User: The target is small ribosomal subunit protein bS6 from Chloroflexota.

Target sequence: MRKYELVFIARPDLEENALGEVIQKVSNWITENNGNIEKIDQWGKRKLAYPIRKQTEGHYVLMNLALPPAFVPELERNLRYLEQVMRFLITQQ

Starting minibinder: MTQEQFNAHLDAQIEYFRKEAGIDFDAVRAEIDSELELEGGEEPTEEQMDKAWKILMKAVLKAR

This is the structural model for those sequences.
């Protein structure tokens, strides 16, 4: 197990319930694959450094994770295909 | 987007996180400039803009 930080930007047009479902979906991927979520921190809707898909804002979500390193590429793949997520970064602590 | 537009948006975003998370504006800006190596007048590629965002986010995460 190694500790990671995930920050992702979700589409700004998601309502609170829809954003919660995205967070839950990402959380389920992690917990179903021998991961643990140490913290979820919703930074709220914030301006972007540049437009993504013509959006100038997005919902920032931070998650502190403990994951098997072997799962990280799959988590990245899953995030890449999640339509509601515009951008993400996973870094090792 | 033009280089001027990109720089304006980037500077505003770095300043936002300087106020919110206490990151070092000049250090982050210098790291981004060093990594992107944009020539004057060049439009940044999506890859370069993504790299700039990742550098900014790493600094923000470290400061928190």
């Amino acid at each position: 197990m190694r500790k990671y930080e995930l920050v992702f930007i979700a589409r700004p047009d998601l309502e609170e319930n829809a954003l919660g479902e995205v967070i839950q979906k990402v959380s389920n991927w992690i917990t179903e694959n021998n991961g643990n979520i140490e913290k979820i921190d919703q930074w709220g809707k914030r301006k972007l450094a540049y437009p993504i898909r013509k959006q100038t804002e997005g919902h920032y979500v931070l998650m502190n994770l403990a994951l098997p390193p072997a799962f990280v590429p799959e988590l990245e793949r899953n995030l890449r295909y999640l339509e509601q997520v515009m951008r993400f970064l996973i870094t090792q602590q | 987007m033009t280089q001027e537009q990109f720089n304006a948006h980037l500077d505003a975003q770095i300043e936002y996180f300087r106020k919110e998370a206490g990151i070092d504006f000049d250090a982050v800006r210098a790291e981004i400039d060093s990594e992107l190596e944009l020539e004057g007048g060049e439009e940044p590629t999506e890859e370069q803009m993504d790299k700039a965002w990742k550098i900014l986010m790493k600094a923000v995460l470290k400061a928190r």

All structures and binding outcomes here are predictions, with no experimental measurements behind them.

Is binding lost with Q13F+D50W in the binder?

Model: Yes, predicted binding declines. In helix 1, Q13 hydrogen-bonds to the backbone of target K47, and in helix 3, D50 forms a salt bridge with target R87. The aromatic replacements cannot reproduce those bonds, a plausible cause, though the mutant's pose is uncertain.

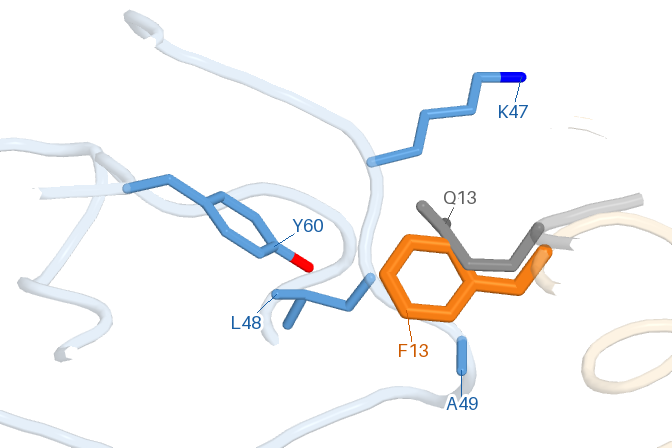
Q13F is shown near target K47, L48, A49 and Y60, with the old side chain gray, the new one orange and target residues blue. In every panel, a dashed line is a polar contact in that particular model; some don't hold up in repeat predictions, and the text doesn't count them.

User: I need a binder at least as good as the parent sequence. Does H9E+K54L clear that bar?

Model: No, it is predicted to fall short. Binder H9 rests against target A49, and binder K54 against target L89. The mutant cannot be placed reliably, so neither edit can be singled out.

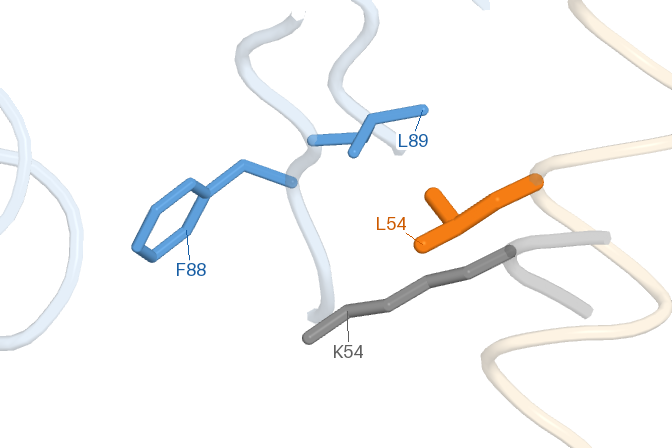
K54L is shown near target F88 and L89.

User: Does K54T+L61K weaken the interaction?

Model: Yes, the predicted weakening is large. In helix 3, K54 contacts target L89, while L61 lies against target E5 and L62. Shortening the first and charging the second may spoil nonpolar packing, but no dependable pose confirms this.

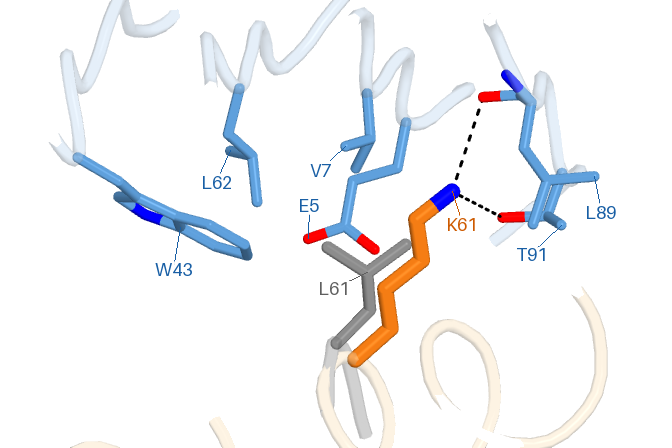
L61K is shown with target E5, V7, W43, L62, L89 and T91.

User: Should F17Y be avoided?

Model: No, it boosts predicted binding and joins the parent sequence. In helix 1, F17 leans on target W43, whereas Y17 hydrogen-bonds to target R46. The added hydroxyl apparently outweighs the loss of binder Y16's bond to that arginine and binder M57's contact with target V7.

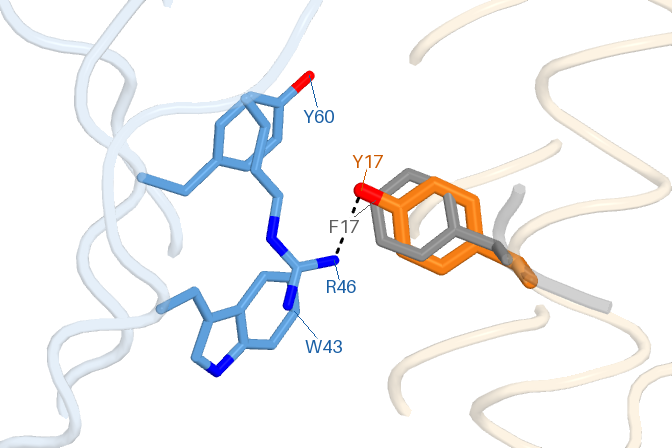
F17Y is shown with target W43, R46 and Y60.

User: Is binding lost with K51L?

Model: No, predicted binding is preserved, though the edit is not kept. Neither side chain at this helix 3 position steadily touches the target. Binder W53 and M57 gain contact with target V7, without evident benefit.

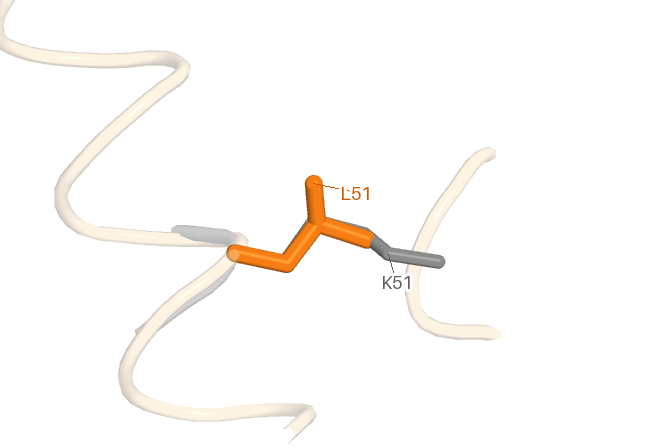
K51L is shown with no target residue nearby.

User: Does H9Y+Y17E at least match the parent sequence?

Model: No, it falls short in the predictions. Binder Y9 extends the contact from target A49 to Y50 and P51, and binder E17 replaces the hydrogen bond to target R46 with a salt bridge. However, binder E20 loses its own bridge to that arginine, while binder Q13 and L61 lose their bond to target K47 and contact with target L62, respectively. The new contacts seem to displace useful ones.

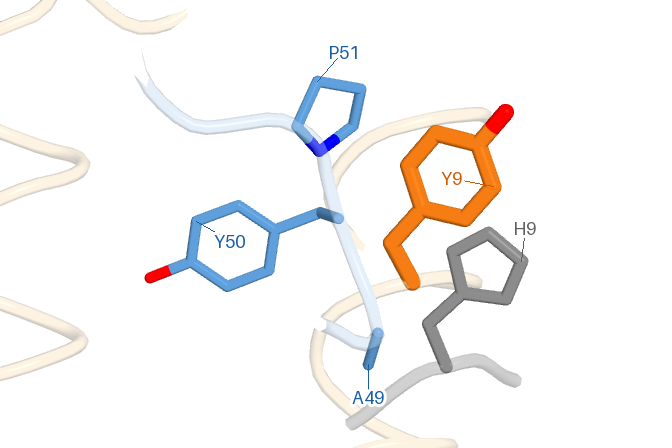
H9Y is shown with target A49, Y50 and P51.

User: Does D50P+R64W weaken the interaction?

Model: Yes, the modelled interaction is far weaker. Binder D50 and the terminal R64 form salt bridges with target R87 and D41, respectively. Both charges disappear, and proline may distort helix 3, although the mutant's placement is too uncertain to tell.

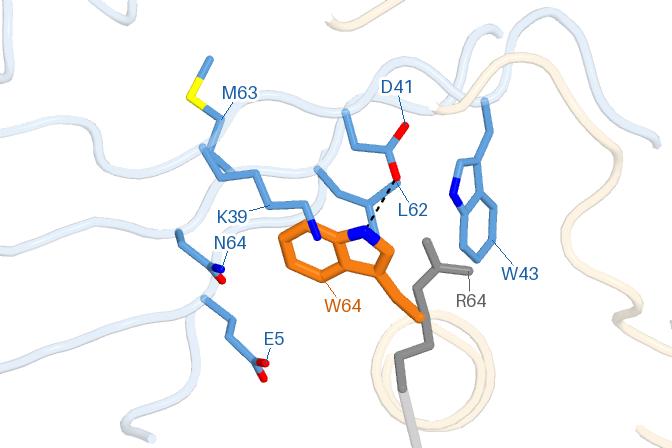
R64W is shown with target residues including K39, D41 and W43.

User: Should Q5E+Y16F be avoided?

Model: No, computed binding improves, and both helix 1 edits enter the parent sequence. Position 5 has no lasting target contact before or after. Binder F16 lies against target R46 as Y16 does, and binder M57 regains target V7. The hydroxyl, no longer bonded to the arginine since F17Y, looks dispensable, but either edit could supply the gain.

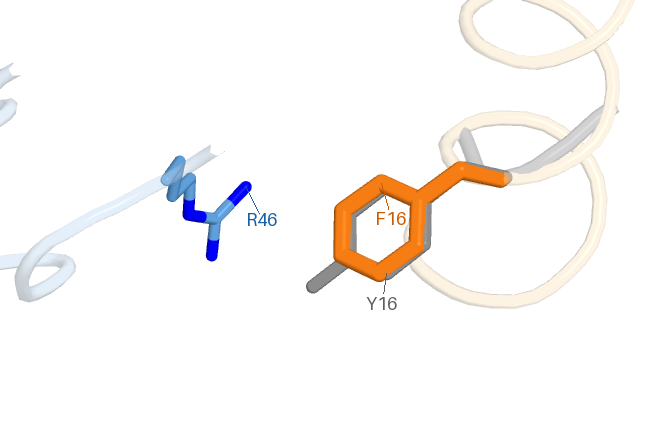
Y16F is shown beside target R46.

User: Is binding lost with D11N?

Model: No, it is expected to hold steady, and the parent sequence stays. Neither residue at this helix 1 site engages the target, so its charge seems unimportant.

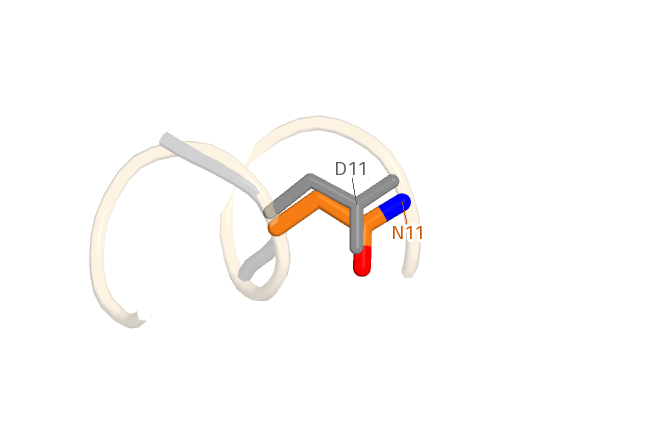
D11N is shown without any neighboring target residue.

User: Is F6V at least as good as the parent sequence?

Model: No, its predicted binding falls far short. In helix 1, F6 only grazes target Y50, and V6 makes no stable contact. Target W43 loses binder L61 and gains binder M57. These shifts hardly explain such a drop; perhaps the ring supports the binder's own fold.

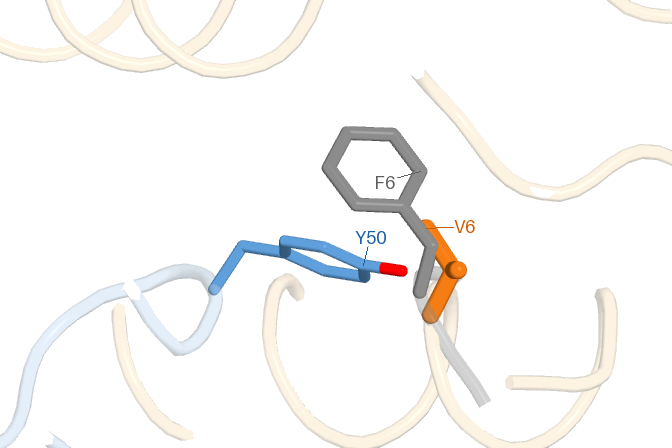
F6V is shown near target Y50.

User: Does H9I+M49I weaken the interaction?

Model: Yes, severely, according to the predictions. Binder positions 9 and 49 still meet target A49 and Y50, respectively, but binder M57 loses target Y60, and binder R64 approaches the like-charged target K39. Beta-branched isoleucine may fit these helical sites poorly, though the edits' effects cannot be separated.

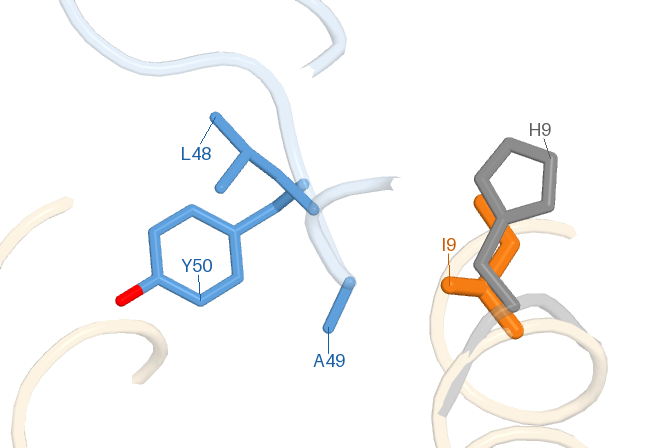
H9I is shown with target L48, A49 and Y50.

User: Should D26E+K58R be avoided?

Model: Not necessarily; it is predicted to be neutral and is not carried forward. Both edits conserve charge. Position 26 in helix 2 stays off the interface, and R58 in helix 3 touches target L89 and T91 just as lysine does.

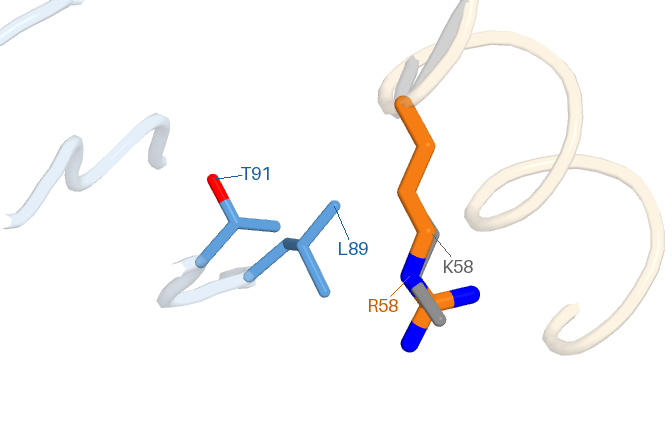
K58R is shown beside target L89 and T91.

User: Is binding lost with H9G+A21S?

Model: No, predicted binding rises, making this mutant the parent sequence. Binder G9 only brushes target A49, where histidine sits against it, and position 21, also in helix 1, has no steady target contact either way. Binder F6 now settles against target Y50, although binder R64 nears target K39. Removing bulk may let the helix seat better, but neither edit is tested alone.

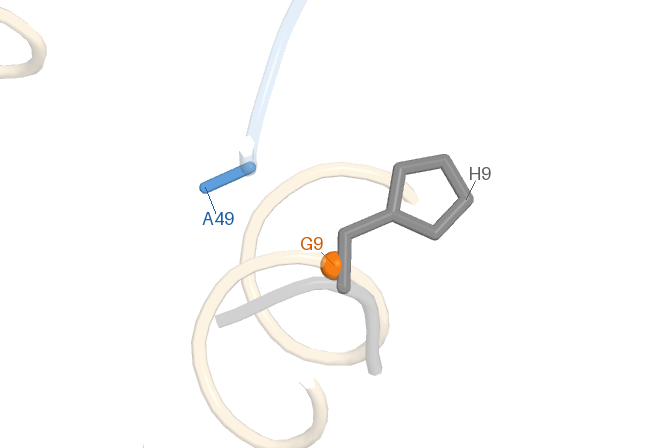
H9G is shown near target A49.

User: Does A8K+V28T measure up to the parent sequence?

Model: No, its computed binding is weaker. Neither position 8 in helix 1 nor 28 in helix 2 holds the target, before or after. Yet binder Q13 loses target L48, and binder Y17 loses its bond to target R46, suggesting an indirect effect.

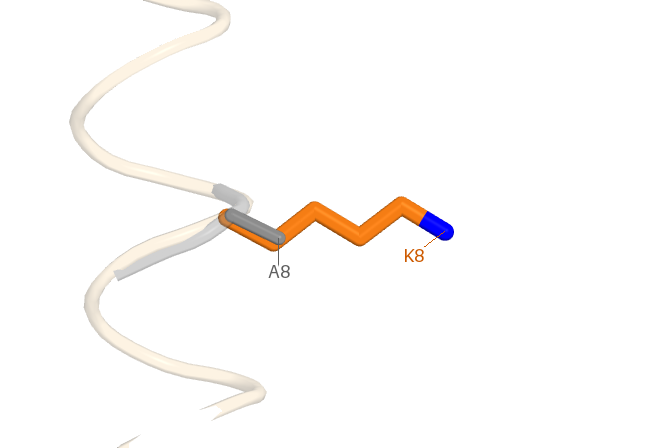
A8K is shown with no target residue in range.

User: Does A8K alone weaken the interaction?

Model: No, the predicted interaction is essentially unaffected, and the parent sequence stands. Like alanine, the lysine makes no persistent target contact. This points to V28T as the likely liability in the previous mutant.

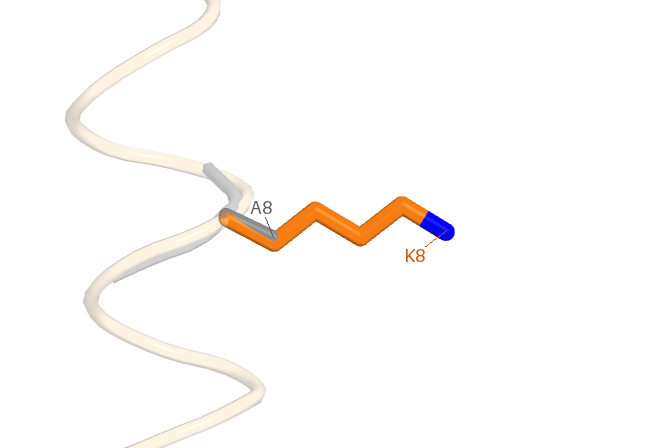
A8K is shown with no target residue close enough to draw.

User: Should V28T+G40D be avoided?

Model: Yes, predicted binding drops. Position 28 and loop position 40 remain off the interface, but binder Q13 and Y17 lose the same contacts as with A8K+V28T, and binder W53 loses packing against target Y60. Polar threonine may disturb how the helices fit together, though G40D could contribute.

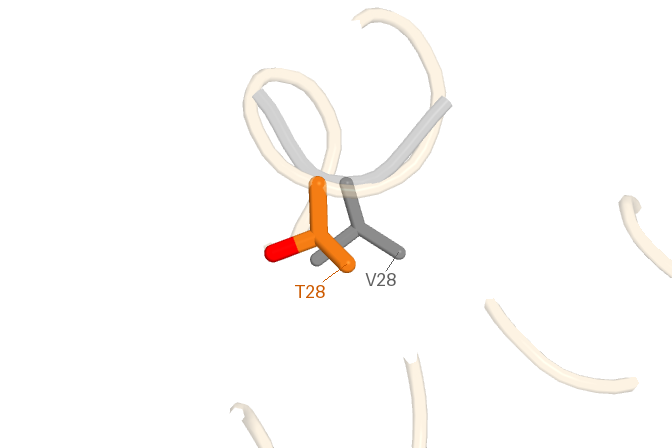
V28T is shown without nearby target residues.

User: Which design is best overall, and what does this target want?

Model: The best carries Q5E+H9G+Y16F+F17Y+A21S and is predicted to bind far better than the start, with a confidently modelled interface.

Final sequence: MTQEEFNAGLDAQIEFYRKESGIDFDAVRAEIDSELELEGGEEPTEEQMDKAWKILMKAVLKAR

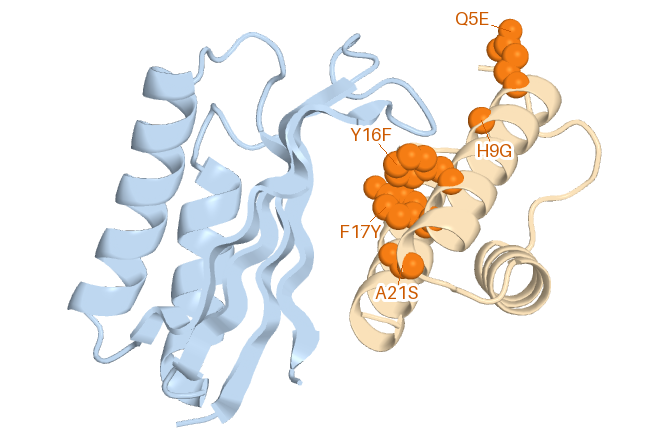
The final complex is shown with the target pale blue, the binder pale orange and side chains that differ from the start as orange spheres.

The predictions favor large hydrophobic side chains on helix 3 against the target's strands. Binder W53 contacts target V7, I9 and R87 through L89, and hydrogen-bonds to target Y60. Binder M57 covers target V7 and Y60, and binder L61 meets target E5, W43 and L62. In the target's loop, Y50 draws nonpolar contacts from binder M1, F6 and M49.

Around this core, they favor matched polar groups. Target R46 takes a ring from binder F16, a hydrogen bond from binder Y17 and a salt bridge from binder E20. Binder Q13 bonds to the backbone of target K47, binder E46 and D50 pair with target R87, and binder R64 pairs with target D41.

Glycine appears to suit binder position 9, though the evidence comes only from paired edits. The predictions disfavor F6V, probably V28T, and the combinations that remove the polar bonds of binder Q13, D50 or R64 or put a charge at binder position 61.